Engineer: The target is an ArsR family transcriptional regulator from Natronorubrum: MASIHDNLFTALADPERRQILFDLADEPDSVNIDSPPDTIANGGNERFKRYHVHLPMLDDYGFINWYPNANAIESGPQFDEIMPVLEVLVDHRKTFPATSL

The starting antibody Fv, numbered sequentially along each chain, is: VH: EVQLQESGPSLVKPSQTLSLTCSVTGDFNPGDFWSWIRKFPGNKLEYMGYIFFEDGTNYHPSLKSRISITRDTSKNQHYLQLSSVTTEDTATYYCANNPFEYWGEGTLVTVSA VL: DIVLTQSPATLSVTPGDSVSLSCRASQSVGALLHWYQQKSHESPRLLIKYASHLVSGIPSRFSGSGSGTDFTLSINSVETEDFGMYFCQQSDEFPYTFGGGTKLEIK

Predicted starting complex, target first:
Amino acid sequence: MASIHDNLFTALADPERRQILFDLADEPDSVNIDSPPDTIANGGNERFKRYHVHLPMLDDYGFINWYPNANAIESGPQFDEIMPVLEVLVDHRKTFPATSL
Amino acid sequence: EVQLQESGPSLVKPSQTLSLTCSVTGDFNPGDFWSWIRKFPGNKLEYMGYIFFEDGTNYHPSLKSRISITRDTSKNQHYLQLSSVTTEDTATYYCANNPFEYWGEGTLVTVSA
Amino acid sequence: DIVLTQSPATLSVTPGDSVSLSCRASQSVGALLHWYQQKSHESPRLLIKYASHLVSGIPSRFSGSGSGTDFTLSINSVETEDFGMYFCQQSDEFPYTFGGGTKLEIK
């Protein structure tokens, strides 16, 4: 069985999933999907993969609760378990190469 | 819960256009992808393509010249058209919902003179 | 296209045995590999998402592991209802592709 930390590193392997998790670390309440897309979306293919891969994966891992009919997300039941790792990454974001985060 | 049902002819002659309908009932959302998959004799599965809201489509490259997937949101239906069929298009055709958790029962289409 | 090679093609077992089914991808698909069961005259049934995430309602005797190119579906203590075909499918790169299947049959 994959650990919650194995799931976290799988989730963090993609820049769009990283941005979603980092935004929730800064603002744990519901994130309007309409607000984040303009900062991370890069054309139709990226929006397609968000709904097909990224949001479903994060929801399945319990890192978010995704409400497709409301077009909204919020932190999920496993979010508190991953928050310490996310906080370290967010607090030190500017020390990473820009293309890494 | 989403339920899907394929309908259309079970026998098509070579060179004709195969047309199938997928009827969708139950709770679905605007982010759903509506896909067509076929299973050939010998248990080989091929993902033919999908359509999602706002007319986004993606088609298997080998089918791109012959395939069209469309939908009618007022009827909760999506459609497969495959032109210029040959006996090699004989297969069981399934419609499916994102991320392939819900599949129709499948419909066998035979292409024969 | 990403080719998925499943082995063995056929696996004959007695109920109660534990088994492992293999899926190998021609290039890395990360964790974007999924497992289906298909019994005779039925539609495919999704078992595992993202290599290792058990779908709600699927018995816990099923599990998945692997990432990159090598993936395994494990069934702990096979039951009579488990016999049928098993397919892997990748969703990393379009066109999405399926493996050739493994038939699980009674010995």
């Amino acid at each position: 069985m994959a650990s919650i930390h194995d799931n976290l590193f799988t989730a963090l392997a993609d820049p769009e999933r990283r941005q979603i998790l980092f935004d929730l670390a800064d603002e744990p309440d519901s994130v309007n999907i309409d607000s984040p897309p303009d900062t991370i979306a890069n054309g139709g293919n990226e929006r397609f993969k968000r709904y097909h891969v990224h949001l479903p994966m994060l929801d399945d891992y319990g890192f978010i609760n995704w409400y497709p009919n409301a077009n909204a997300i919020e932190s999920g039941p496993q979010f508190d378990e991953i928050m310490p790792v996310l906080e370290v990454l967010v607090d030190h974001r500017k020390t990473f190469p820009a293309t890494s985060l | 819960e989403v339920q899907l049902q394929e309908s259309g002819p079970s026998l098509v002659k070579p060179s004709q256009t195969l047309s199938l309908t997928c009827s969708v009932t139950g709770d679905f959302n605007p982010g759903d992808f509506w896909s067509w998959i076929r299973k050939f004799p010998g248990n080989k599965l091929e993902y033919m393509g999908y359509i999602f809201f706002e007319d986004g489509t993606n088609y298997h490259p080998s089918l791109k010249s012959r395939i069209s997937i469309t939908r009618d949101t007022s009827k909760n239906q999506h459609y497969l058209q495959l032109s210029s069929v040959t006996t090699e298009d004989t297969a069981t055709y399934y419609c499916a919902n994102n991320p392939f958790e819900y599949w129709g029962e499948g419909t066998l289409v035979t292409v024969s003179a | 296209d990403i080719v998925l090679t499943q082995s063995p093609a056929t696996l004959s077992v007695t109920p109660g045995d534990s088994v492992s089914l293999s899926c190998r991808a021609s290039q890395s698909v990360g964790a974007l590999l999924h497992w289906y069961q298909q019994k005779s005259h039925e539609s495919p049934r999704l078992l595992i998402k993202y290599a290792s995430h058990l779908v709600s309602g699927i018995p816990s005797r099923f599990s998945g592991s692997g990432s990159g190119t090598d993936f395994t579906l494990s069934i702990n203590s096979v039951e009579t209802e488990d016999f049928g075909m098993y397919f892997c499918q990748q969703s990393d790169e379009f066109p999405y592709t399926f493996g050739g299947g493994t038939k699980l049959e009674i010995k």

Analyst: Every structure and effect here is computed rather than measured, and each outcome reflects how a prediction rates the interface.

Engineer: What does heavy Phe52Asp do? That CDR-H2 phenylalanine rests against target Phe48.

Analyst: Predicted affinity increases over the start, and this mutant becomes the running best. The aspartate makes no steady contact with the target in this model, so the contacts do not explain the gain.

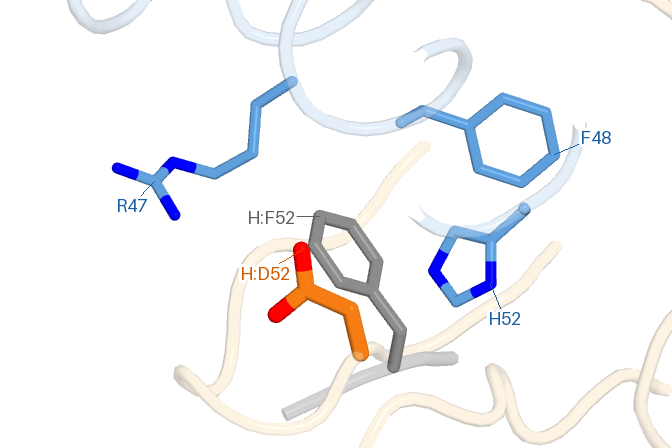
Heavy Phe52Asp, with the old side chain in gray, the new one in orange, and target Arg47, Phe48 and His52 in blue. Each close-up shows one of several predicted models, with close polar atoms joined by dashes; the discussion ignores those that don't recur across predictions.

Engineer: Heavy Phe33, in CDR-H1, lies against target Phe48 and His52 and has a backbone hydrogen bond to that histidine. What about Phe33Gln?

Analyst: It is predicted to weaken binding, so the phenylalanine stays. The mutant cannot be placed reliably on the target. A flexible polar side chain is probably a poor stand-in for a ring that sits against other rings.

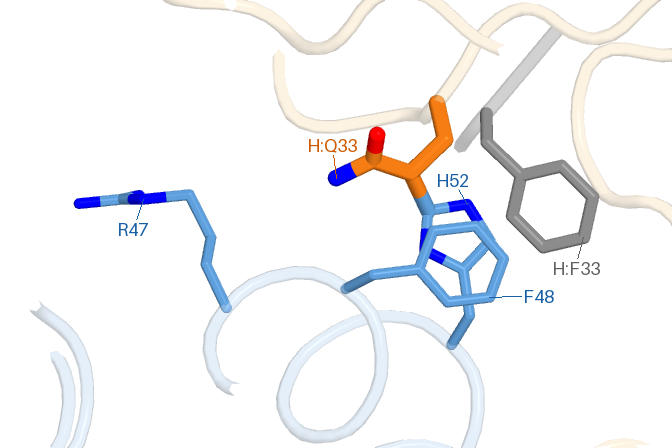
Heavy Phe33Gln with target Arg47, Phe48 and His52.

Engineer: In CDR-H3, heavy Asn98 only grazes target His52 and Pro56. How does Asn98Tyr fare?

Analyst: Predicted affinity is about the same, and the substitution is not kept. The tyrosine settles against both target residues, but the closer contact brings no evident advantage.

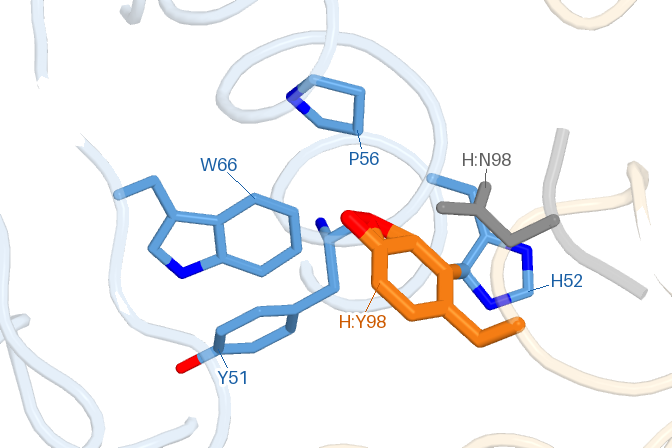
Heavy Asn98Tyr with target Tyr51, His52, Pro56 and Trp66.

Engineer: And light Asp92Glu? This CDR-L3 aspartate forms a salt bridge and a backbone hydrogen bond with target Lys49.

Analyst: The modelled interface is essentially unchanged, and the running best keeps aspartate. Glutamate makes the same interactions, which suggests that the flexible target lysine can reach an acid of either length.

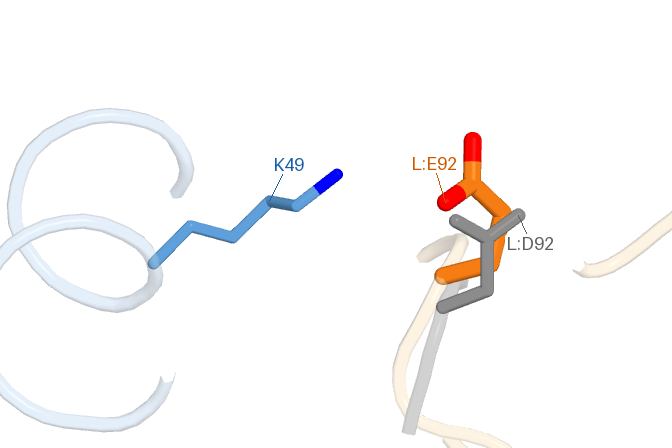
Light Asp92Glu with target Lys49.

Engineer: What happens with heavy Phe33Asn, which replaces the ring beside target Phe48 and His52 with a short amide?

Analyst: Predicted affinity decreases sharply, and the mutant is set aside. No dependable binding arrangement emerges. Like glutamine, asparagine lacks a broad nonpolar face, and its shorter reach may leave even more of that space unfilled.

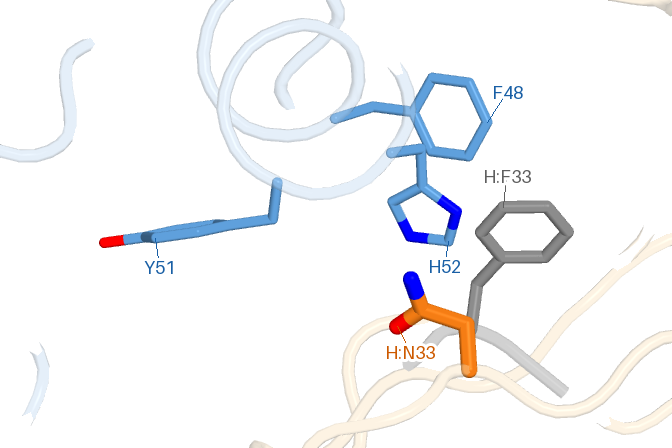
Heavy Phe33Asn with target Phe48, Tyr51 and His52.

Engineer: Heavy Tyr50, in CDR-H2, also leans on target Phe48. What does Tyr50Lys do?

Analyst: The modelled interface deteriorates severely, so the tyrosine stays. The antibody's position is too uncertain to assign new contacts. The likely cost is the loss of an aromatic partner for target Phe48, along with a positive charge placed beside that nonpolar ring.

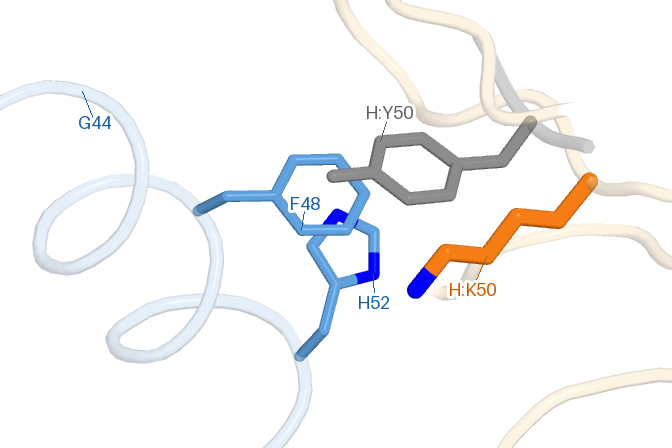
Heavy Tyr50Lys with target Gly44, Phe48 and His52.

Engineer: The light chain has its own Tyr50, in CDR-L2. It touches target Met57, Asp60 and Tyr61, and hydrogen bonds to Asp60 and the Met57 backbone. What about light Tyr50Phe?

Analyst: Predicted affinity is lower, and the substitution is dropped. The model gives no trustworthy placement. Phenylalanine keeps the ring and lacks only the hydroxyl, so the hydrogen bonding of that group probably matters.

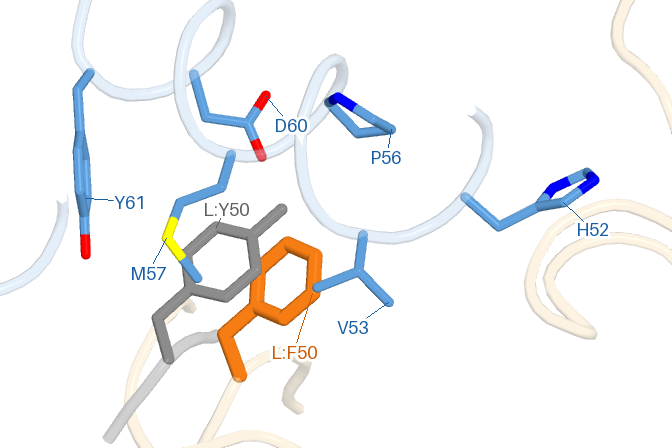
Light Tyr50Phe with target residues including Met57, Asp60 and Tyr61.

Engineer: Light Leu32, in CDR-L1, sits against target Val53. How does Leu32Met compare?

Analyst: It is predicted to weaken binding greatly, and leucine is retained. How this mutant would sit on the target is unclear. Both side chains are hydrophobic, so shape may be the issue, with branched leucine fitting the valine better than the longer, more flexible methionine.

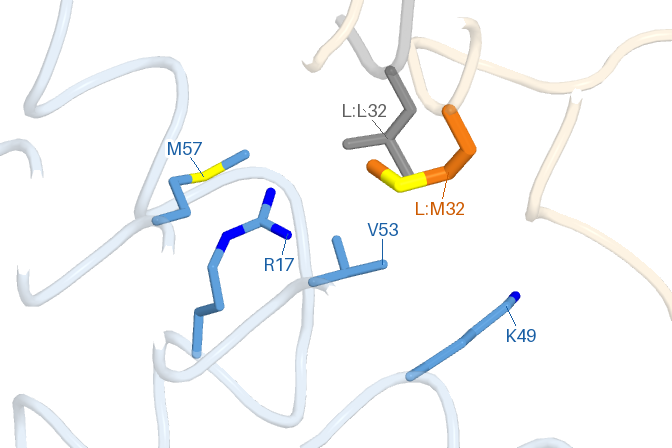
Light Leu32Met with target Arg17, Lys49, Val53 and Met57.

Engineer: What about light Tyr50Asn, putting an amide where the tyrosine meets target Met57, Asp60 and Tyr61?

Analyst: Predicted affinity decreases, leaving the running best as it is. The new contacts cannot be read with confidence. Asparagine can form hydrogen bonds, but it is probably too short to reach the tyrosine's partners, and it offers no ring.

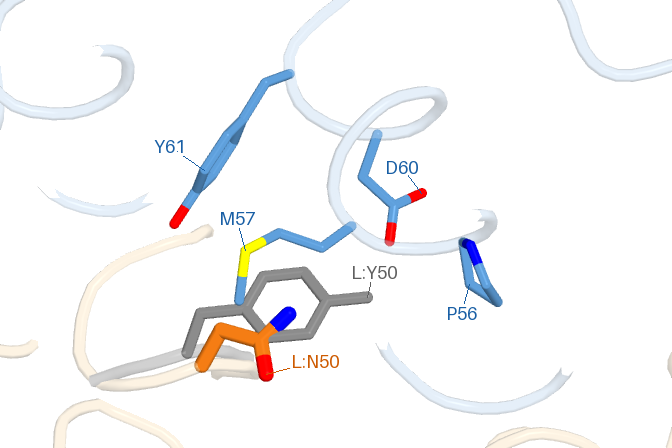
Light Tyr50Asn laid onto the earlier design's pose, with target Pro56, Met57, Asp60 and Tyr61.

Engineer: In the running best, light Tyr96 of CDR-L3 contacts target Phe48. What does Tyr96Leu do?

Analyst: The modelled interface improves, and this becomes the running best, carrying heavy Phe52Asp as well. Leucine still lies against target Phe48, and heavy Glu54 now comes up against target Arg47. A smaller nonpolar side chain may let the Fv settle a little differently, which could account for a new contact on the other chain.

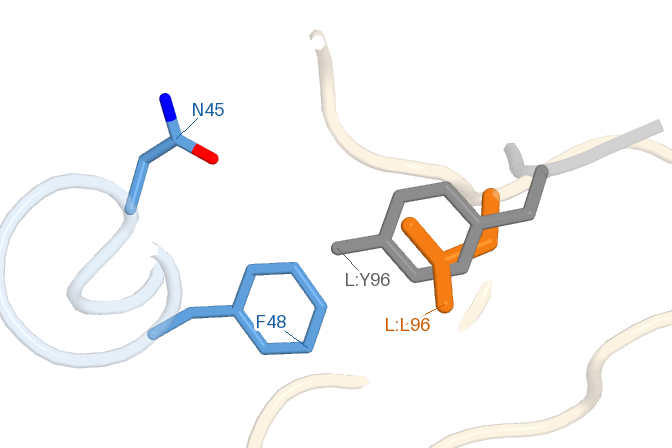
Light Tyr96Leu with target Asn45 and Phe48.

Engineer: Light Ser52, in CDR-L2, just brushes target Ala2. And if the substitution is Ser52Thr?

Analyst: Predicted affinity hardly moves, so serine stays. Threonine makes the same glancing contact, and its extra methyl group seems to find little to do at this edge of the interface.

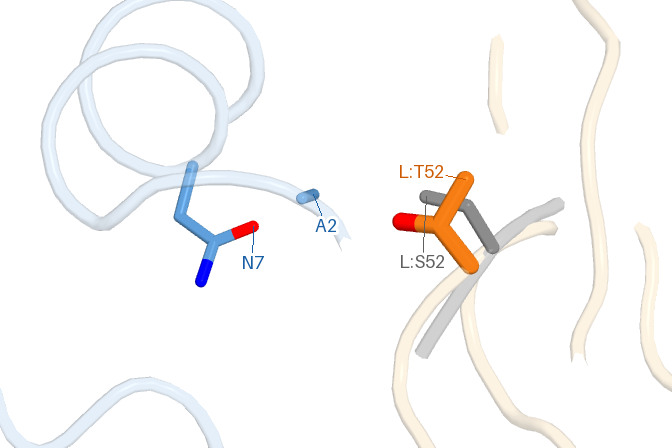
Light Ser52Thr with target Ala2 and Asn7.

Engineer: Heavy Gly56, in CDR-H2, has no consistent contact with the target. What comes of Gly56Asp?

Analyst: Predicted affinity stays roughly level, and the substitution is not carried forward. The aspartate does form a salt bridge with target Arg47. Exposed salt bridges often yield little because both charges are already well solvated by water, and that may apply here.

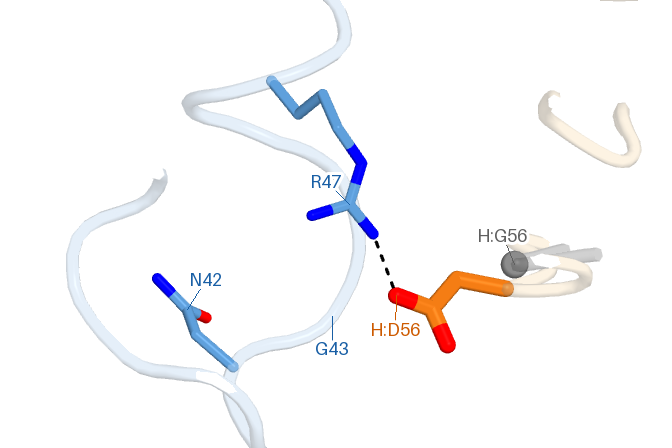
Heavy Gly56Asp with target Asn42, Gly43 and Arg47.

Engineer: How about light Tyr50Gln, a longer amide in place of the ring against target Met57, Asp60 and Tyr61?

Analyst: Predicted affinity is much lower, and the tyrosine remains. The complex has no well-defined arrangement. Added length apparently cannot replace a rigid ring holding a hydroxyl in position, though the contacts do not show why glutamine fares worse than asparagine.

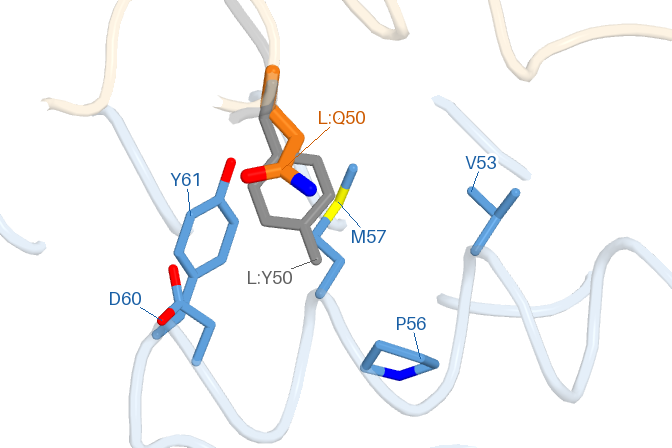
Light Tyr50Gln with target Val53, Pro56, Met57, Asp60 and Tyr61.

Engineer: Heavy Phe53, in CDR-H2, lies along target Arg47 and Tyr51. What is the effect of Phe53Trp?

Analyst: There is no appreciable change in predicted affinity, so phenylalanine is kept. Tryptophan holds on to target Arg47 but gives up Tyr51. The position appears to tolerate either aromatic, with no benefit from the larger one.

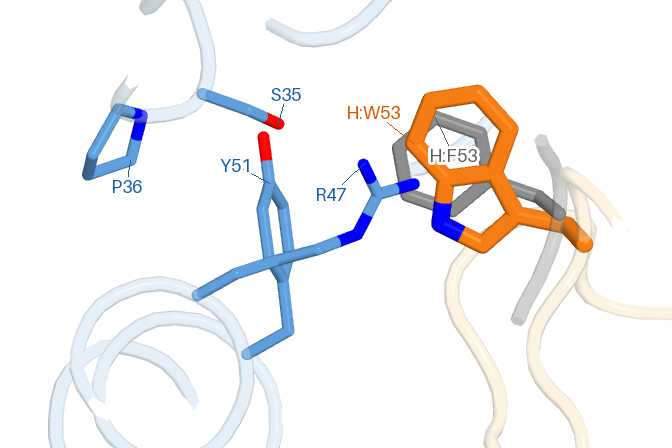
Heavy Phe53Trp with target Ser35, Pro36, Arg47 and Tyr51.

Engineer: And heavy Pro99Asn? That CDR-H3 proline makes only faint contact with target His52.

Analyst: The modelled interface rates about the same, and proline stays. The asparagine has no lasting contact with the target, so this side chain probably contributes little in either form.

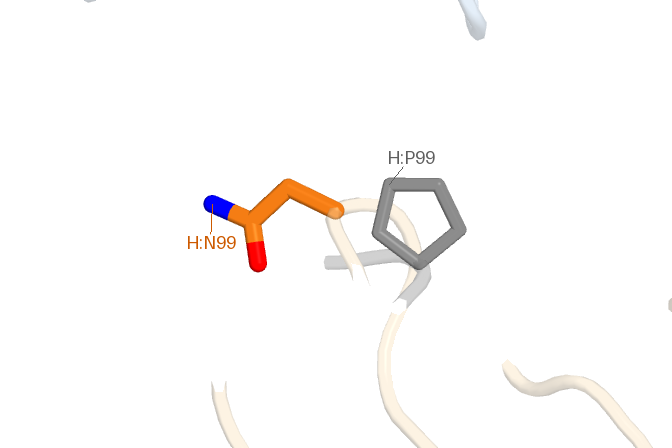
Heavy Pro99Asn, with the old binder laid onto the new pose and no target residue close enough to draw.

Engineer: Heavy Gly31, in CDR-H1, has no stable partner on the target. What does Gly31Lys do?

Analyst: It is predicted to strengthen binding, and it joins the running best. The lysine lies against target Tyr51, Trp66 and Pro68 and makes a backbone hydrogen bond to target His52. Nearby, heavy Pro30 gains contact with target Pro68, while heavy Phe33 picks up a backbone hydrogen bond to target His52 and loses touch with target Tyr51. The lysine forms no salt bridge, so the benefit plausibly comes from its long hydrocarbon stem covering those rings, and perhaps from a loop that is steadier without glycine.

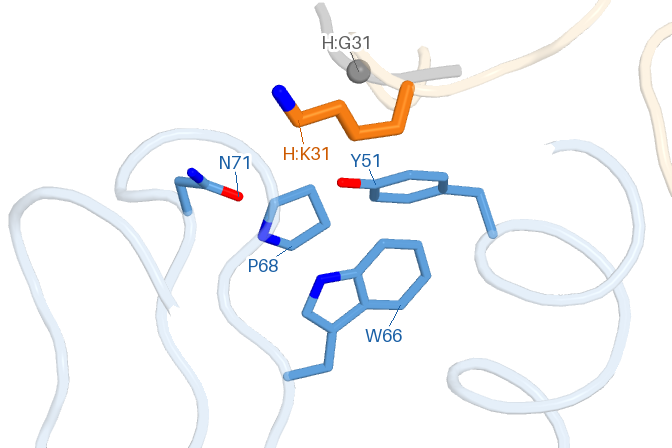
Heavy Gly31Lys with target Tyr51, Trp66, Pro68 and Asn71.

Engineer: Heavy Phe33 now touches target Arg47, Phe48 and His52, with its backbone hydrogen bond to the histidine. What about Phe33Thr?

Analyst: The modelled interface deteriorates, and the substitution is not adopted. Threonine keeps the contacts with target Phe48 and His52, including the backbone bond, and adds a further hydrogen bond to the histidine, but it loses target Arg47. As with the amides, a smaller polar group seems unable to make up for the ring's broad surface.

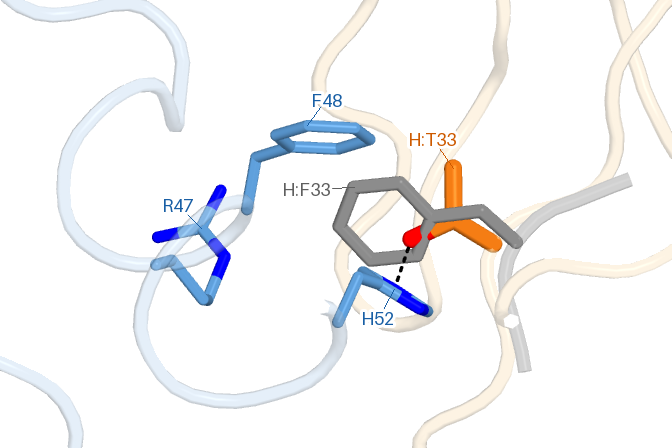
Heavy Phe33Thr with target Arg47, Phe48 and His52.

Engineer: What happens with light Tyr50Asp? The tyrosine still meets target Met57, Asp60 and Tyr61, with its hydrogen bonds in place.

Analyst: Predicted affinity decreases steeply, so the running best stands. The aspartate holds no steady contact with the target. Light His53 loses target Asp60, and heavy Lys31 loses its backbone bond to target His52. Heavy Pro99 now meets that histidine and light Ser91 gains a backbone hydrogen bond to target Asn45, but these do not compensate. Every replacement tried here removes the ring-mounted hydroxyl, and this one probably adds repulsion from target Asp60.

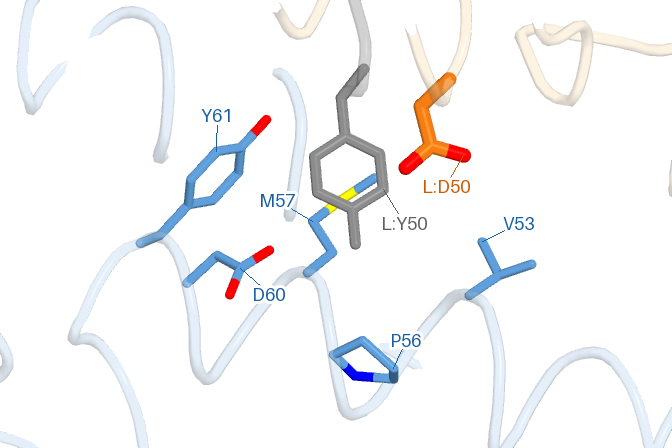
Light Tyr50Asp with target Val53, Pro56, Met57, Asp60 and Tyr61.

Engineer: Which design ranks highest overall?

Analyst: It is heavy Gly31Lys + heavy Phe52Asp + light Tyr96Leu. Its predicted affinity is far higher than that of the start, and its interface is modelled with moderate confidence. Its sequence is: VH: EVQLQESGPSLVKPSQTLSLTCSVTGDFNPKDFWSWIRKFPGNKLEYMGYIDFEDGTNYHPSLKSRISITRDTSKNQHYLQLSSVTTEDTATYYCANNPFEYWGEGTLVTVSA VL: DIVLTQSPATLSVTPGDSVSLSCRASQSVGALLHWYQQKSHESPRLLIKYASHLVSGIPSRFSGSGSGTDFTLSINSVETEDFGMYFCQQSDEFPLTFGGGTKLEIK

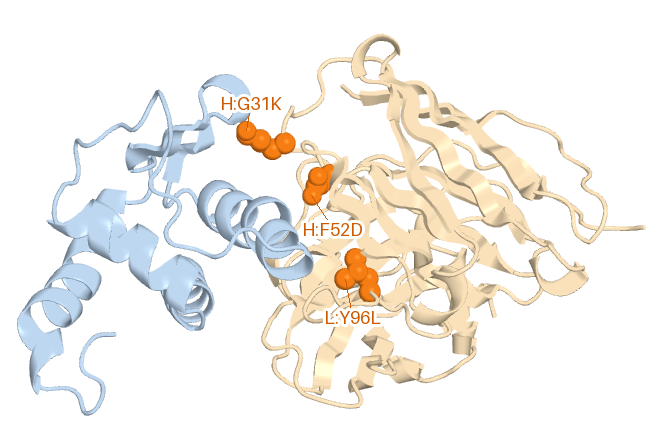
The whole final complex, with the target in pale blue, the binder in pale orange and the side chains that differ from the start as orange spheres.

Engineer: What does this target want from a binder?

Analyst: The predictions favor well-fitted nonpolar contact along the target's helical stretch from Arg47 to Val53. That means aromatic rings at heavy 33 and heavy 50 around target Phe48, leucine rather than tyrosine at light 96 beside the same residue, and leucine at light 32 against target Val53. Lysine at heavy 31 extends the covered surface to target Tyr51, Trp66 and Pro68, while backbone hydrogen bonds from heavy Lys31, Phe33 and Asn98 hold target His52. At target Met57, Asp60 and Tyr61, they favor light Tyr50 over every alternative tried, apparently for its ring and hydroxyl together.

Complementary charges complete the final model. Heavy Asp52, which at first has no steady partner, joins heavy Glu54 in pairing with target Arg47. Light Asp92 pairs with target Lys49, and the light framework's Lys49 with target Asp60.

The predictions argue against smaller polar residues at heavy 33, lysine at heavy 50, methionine at light 32 and replacing light Tyr50. They also give no reason to value an added contact for its own sake, since a new salt bridge at heavy 56 and a ring at heavy 98 each leave predicted affinity about where it is.